Mutations in a minibinder designed against a Schistocerca TPRKB-like protein

Target, the EKC/KEOPS complex subunit TPRKB-like protein of Schistocerca, or possibly one domain of it: MFREELDQDSGYSIVLFLVENVRNTPELRKLVISGGLECCIVKPSLIVNPFQVVVAGNKAVISMGRGKMSTRNIYTEILYNLSPTKQISQSLIKFGIDDKEDRILVCVLEKCGEKKAEEVLEKIQGDECPIDQLSKFTDVMLVKKTYKINDSECYSSNILDSVVSRISTKEIVV

Starting design, a helical minibinder of 74 residues: MRRRRRRRRKKAFRRYRKFLKKLEKLEETGKYDDDFERIKEIGRLFKFLFTRYMNKNDFDRLSALLITFEKRLQ

The site is a largely helical surface of the target. It includes nonpolar F51, V54, V55, I62 and V164, polar S165, S168 and T169, and a loop bearing I172, along with acidic E4, D7, D161 and E171 and basic R66 and K68. The starting design meets it with its second and third helices. Every structure and outcome described here comes from computational prediction, not measurement.

Each candidate is made from the incumbent, the best design up to that point, and compared with it. Below, target residues are labelled as such, and all others belong to the binder.

Candidate 1 carries R52D and F69Y. R52, in the second helix, forms a salt bridge with target E4 and lies against target F51, while F69, in the third, rests on target S165, S168 and T169. Predicted binding is greatly reduced, and no reliable pose emerges. Aspartate may be repelled by target E4, or the tyrosine hydroxyl may lack room; the two effects cannot be separated.

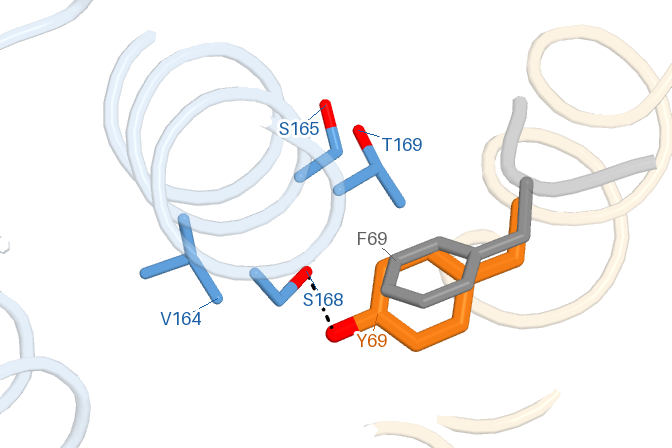
F69Y near target V164, S165, S168 and T169, with the old side chain in gray, the new one in orange and target residues in blue. Only one of the repeated predictions is pictured each time, with dashes for its possible hydrogen bonds; the text goes by what most predictions agree on, which may be fewer bonds.

Candidate 2 makes the single mutation L49D, replacing a second-helix leucine that contacts target F51 and V164. It underperforms badly in silico, and the binder cannot be placed with confidence. The likely cause is the cost of stripping water from a carboxylate among nonpolar side chains that offer it no partner.

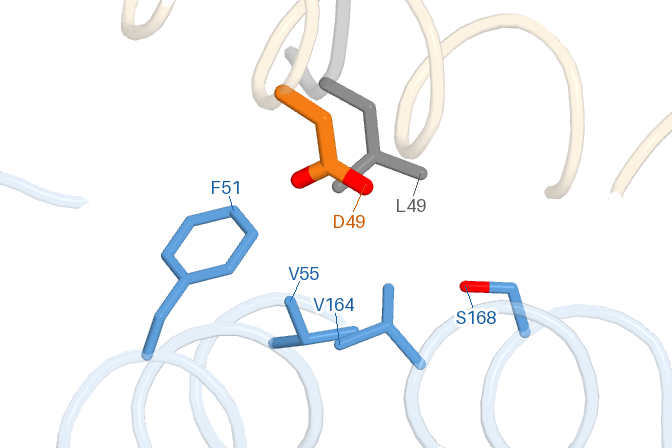
L49D with target F51, V55, V164 and S168.

Candidate 3 combines F48L with R52E. F48, in the second helix, sits against target L6, F51, V54 and N58, and R52 pairs with target E4. Predicted binding falls steeply, leaving no dependable model of the complex. Leucine may cover the patch less fully than an aromatic ring, and glutamate would bring negative charge toward target E4. Either could be responsible.

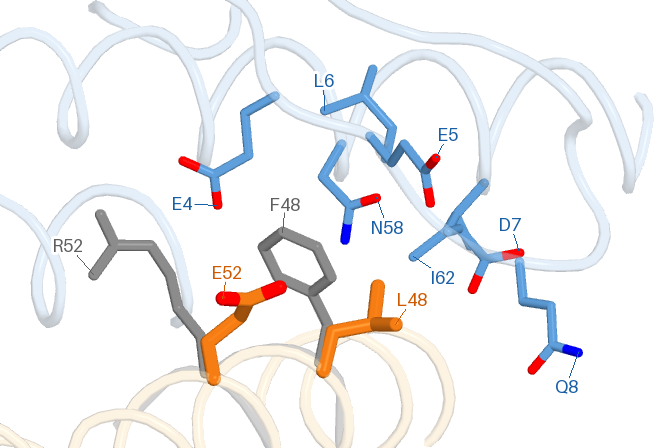
F48L and R52E, overlaid on the earlier pose, with target E4, L6, D7, N58 and I62.

Candidate 4 introduces R38D and R44Q in the second helix. R38 touches target E171 but lies near the like charge of target K86. R44 pairs with target D7 and contacts target I62, yet sits close to target R66. Predicted binding is improved, and this candidate becomes the incumbent. D38 still touches target E171, while Q44 stays on target I62 and hydrogen-bonds to target R66. Relief of repulsion at either position plausibly outweighs the losses, which include the salt bridges from R44 to target D7 and from E41 to target R66.

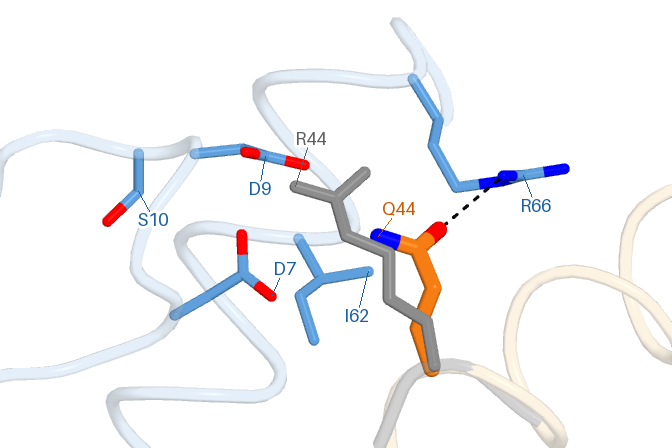
R44Q with target D7, D9, S10, I62 and R66.

Candidate 5 carries only R61M, at a third-helix arginine that forms a salt bridge with target D161. The result in silico is far below the incumbent, with no trustworthy pose. Methionine is long and flexible but cannot pair with a carboxylate, so this charge interaction probably helps anchor the helix.

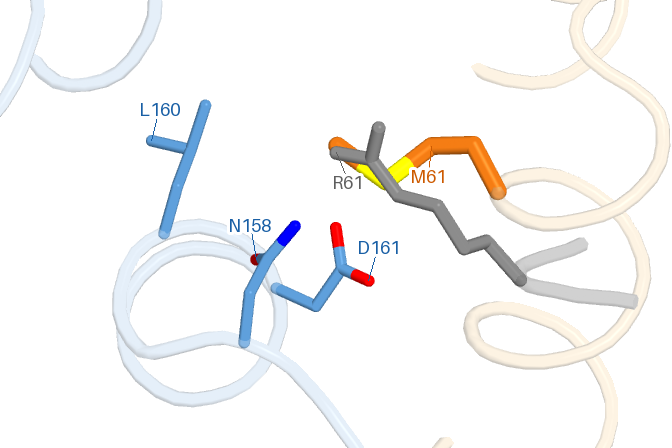
R61M beside target N158, L160 and D161.

Candidate 6 pairs K40E with F69I. K40, in the second helix, only grazes target R66, and F69 now lies on target S168 and T169. This design outperforms the incumbent in silico and replaces it, so both mutations are carried forward. E40 forms a salt bridge with target R66, as E37 loses its own, and I69 fits against target S165 and T169. E41 regains contact with target I62 and R66, and F46 meets target S168. Better charge matching and a more compact side chain at 69 are both credible explanations.

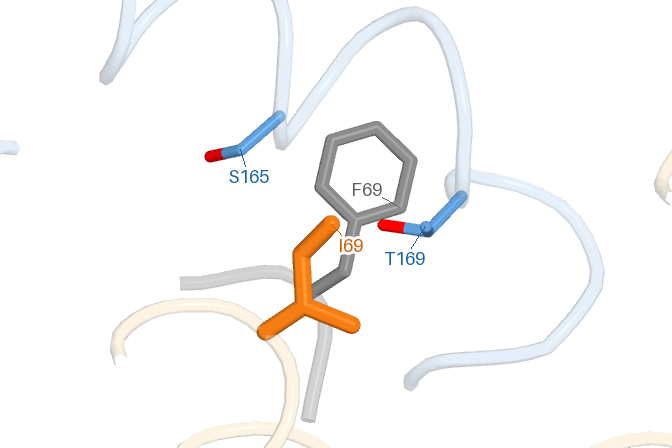
F69I with target S165 and T169, the earlier binder overlaid on the new pose.

Candidate 7 contains L49Y and L65S. L49 contacts target F51, V55 and V164, and L65, in the third helix, lies along target D161, V164 and S165. Predicted binding is sharply reduced, and the binder's placement becomes uncertain. Tyrosine could crowd the nonpolar patch, while serine gives up most of the leucine's packing surface.

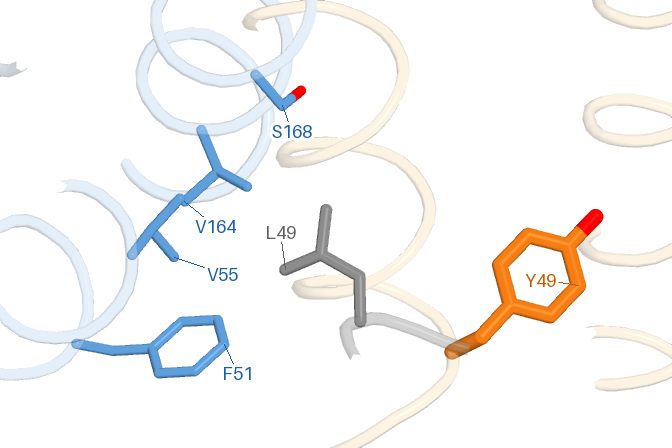
L49Y, overlaid on the earlier pose, with target F51, V55, V164 and S168.

Candidate 8 makes F46M and R61K. F46, in the second helix, rests on target S168 and T169, and R61 both packs against and pairs with target D161. The candidate underperforms in silico. M46 scarcely reaches target S168, K61 makes little contact with target D161, and L49 loses target V55 and V164, although the third helix gains contacts elsewhere. Lysine's charge may be no substitute for arginine's reach and geometry, but the missing ring at 46 could matter too.

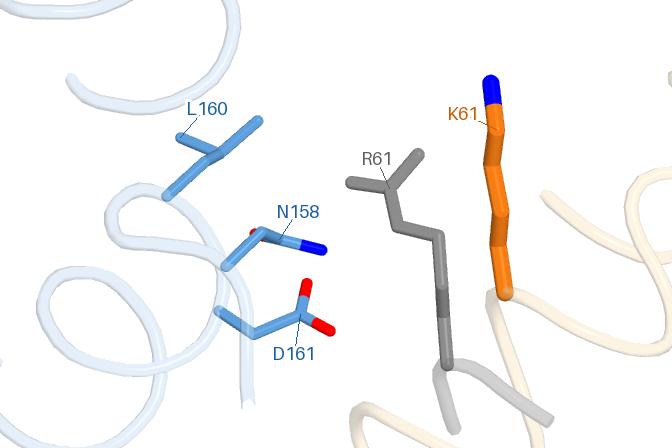
R61K beside target N158, L160 and D161.

Candidate 9 joins F48V to L73M. F48 covers target L6, V54 and N58, and L73, near the end of the third helix, touches target I172. A large drop in predicted binding follows, without a credible pose. Valine is probably too short to span the same surface, which would agree with candidate 3, though neither candidate changes F48 alone.

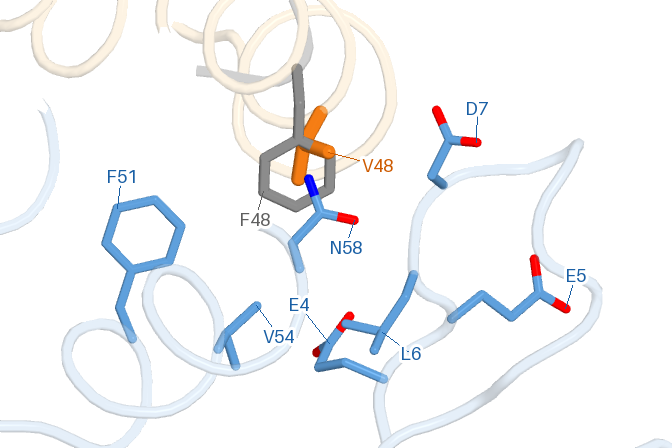
F48V with target E4, L6, F51, V54 and N58.

Candidate 10 carries E37Q and R61Y. E37, in the second helix, just brushes target K68, while R61 holds its salt bridge to target D161. Predicted binding is much reduced. Q37 remains marginal, and Y61 lies against target D161 without pairing with its charge; L45, F46 and L49 also shed contacts. The lost salt bridge is the likelier cause, given candidate 5.

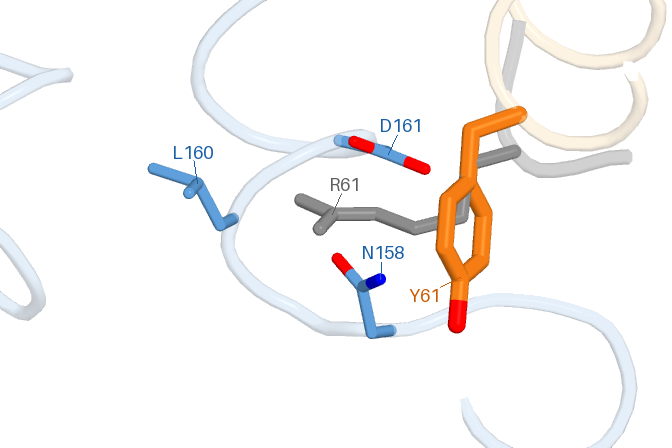
R61Y beside target N158, L160 and D161.

Candidate 11 combines D33W with L49Y. D33 is a loop residue with no consistent target contact, and L49 sits among target F51, V55 and V164. In silico, the pair underperforms the incumbent. W33 reaches target I172, and Y49 keeps the leucine's neighbors while hydrogen-bonding to target S168. However, hydrogen bonds from Q44 to target D7 and from Y53 to target D161 disappear, perhaps because the added bulk shifts the binder. A pose survives here, hinting that L65S contributes to the result for candidate 7.

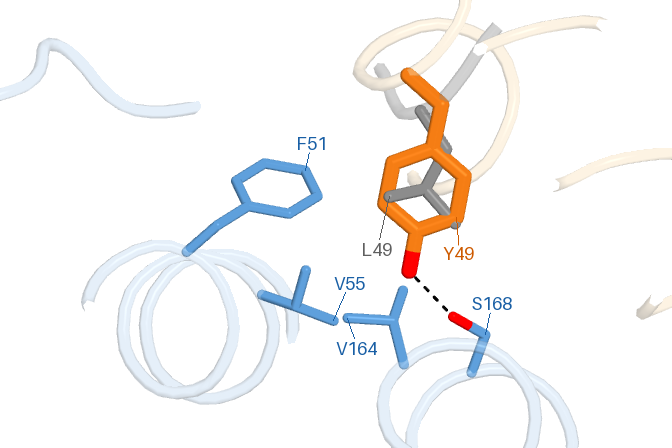
L49Y with target F51, V55, V164 and S168.

Candidate 12 introduces L49V and R61H, altering the leucine on target F51, V55 and V164 and the arginine paired with target D161. Predicted binding is reduced. V49 retains only target V55, and H61 contacts target D161 through a hydrogen bond in place of the salt bridge. Both residues are shorter than those they replace, and each probably preserves only part of the original interaction.

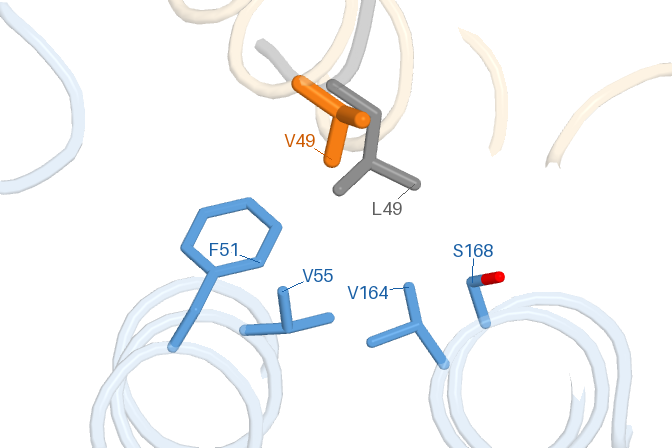
L49V with target F51, V55, V164 and S168.

Candidate 13 makes E37D and R52L. E37 is in slight contact with target K68, and R52 pairs with target E4 while lying on target F51. Predicted binding is essentially unchanged, and the incumbent stays. D37 forms a salt bridge with target K68, L52 remains on target F51, and K56 takes over the pairing with target E4. These gains may offset the losses, including some packing by L49. The arginine thus appears replaceable, and any harm from position 52 in candidates 1 and 3 may come from introducing an acid.

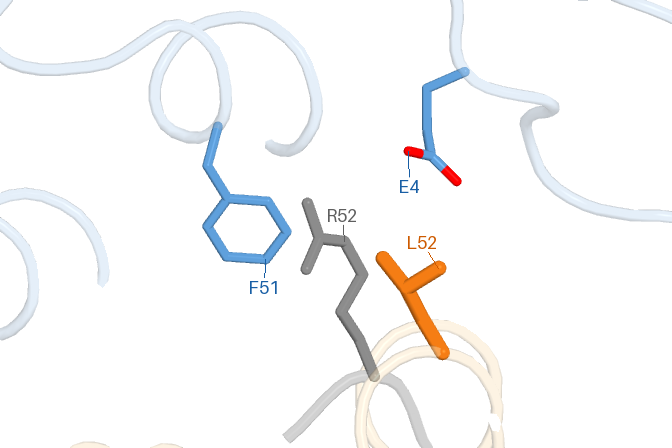
R52L with target E4 and F51.

Candidate 14 has the single mutation L23M, at a first-helix leucine that hardly reaches target I172. It underperforms in silico. M23 does pack against target I172, as does F46, but L49, R61 and L65 lose packing on target V55, D161 and V164, respectively. The contacts give no clear cause, though a gain at the edge may come at the expense of the center.

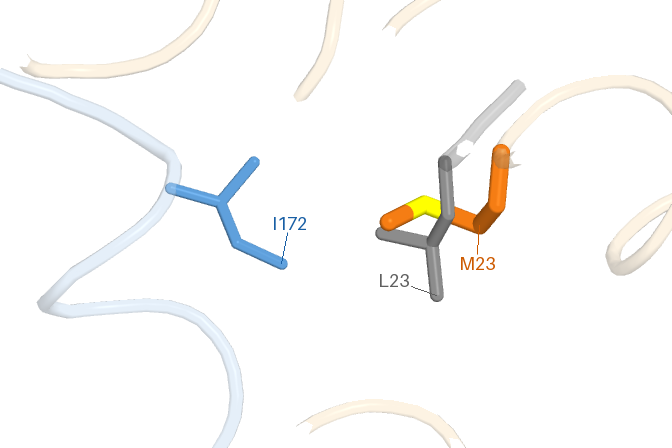
L23M beside target I172.

Candidate 15 carries Y53D and R61N. Y53, in the second helix, contacts target F51 and hydrogen-bonds to target D161, the salt-bridge partner of R61. Predicted binding is severely reduced, and no pose can be assigned with confidence. Together, the mutations remove a positive charge and add a negative one near target D161, probably turning attraction into repulsion.

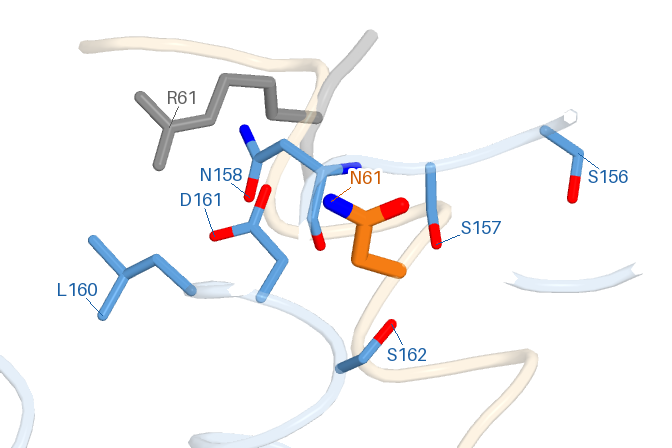
R61N, overlaid on the earlier pose, with target S157, N158, L160, D161 and S162.

Candidate 16 makes D34V, at a loop residue that has no stable contact with the target. Predicted binding is improved, and the candidate becomes the incumbent. V34 packs against target E171 and I172, and neighboring D35 forms a salt bridge with target K68, although E40 loses its pairing with target R66 and L49 its contact with target V55. Valine likely helps by supplying nonpolar surface to target I172 and removing an acid near target E171.

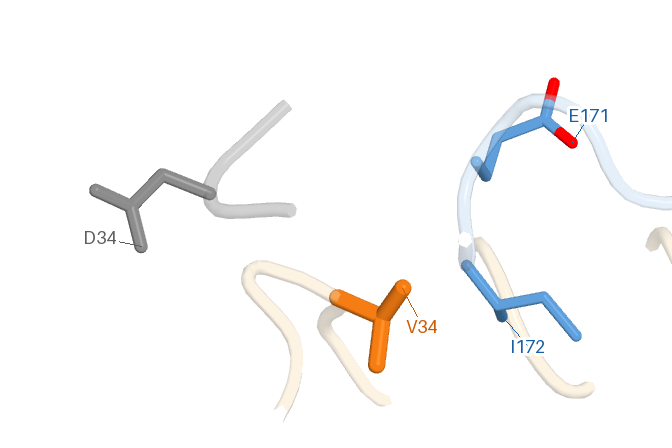
D34V with target E171 and I172, the earlier binder overlaid on the new pose.

The best design overall is candidate 16, which carries D34V, R38D, K40E, R44Q and F69I. It has a confidently modelled interface and far outperforms the starting design in silico.

Final sequence: MRRRRRRRRKKAFRRYRKFLKKLEKLEETGKYDVDFEDIEEIGQLFKFLFTRYMNKNDFDRLSALLITIEKRLQ

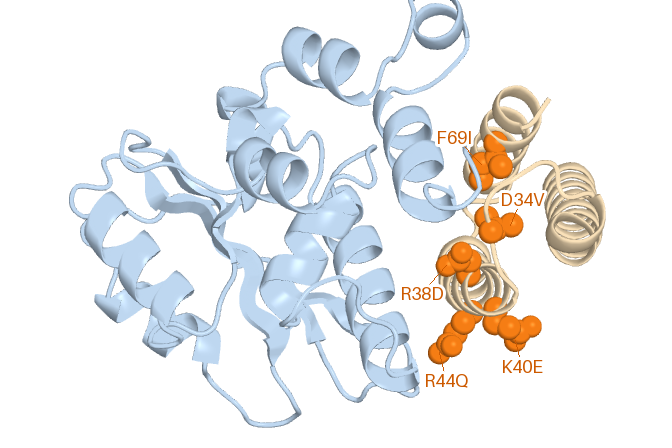
The final complex, with the target in pale blue, the binder in pale orange and side chains that differ from the start as orange spheres.

The predictions favor a nonpolar center, with L45, F48 and L49 covering the surface around target L6, F51, V54 and V55, and L65 against target V164. Leucine is preferred to the alternatives tried at 49, where aspartate alone is very costly. The rings of F46, F48 and Y53 seem worth keeping, though each is changed only alongside another mutation. Target D161 calls for arginine at 61, since every candidate that replaces it has reduced predicted binding.

At the edges, the models favor acidic or neutral polar residues facing target R66 and K68, a small hydrophobic residue at 34 against target I172, and isoleucine at 69 as a workable fit to target S165 and T169. They argue against positive charge near target R66 and K86, against acids facing target E4 or D161, and against extra peripheral contacts that loosen the central packing.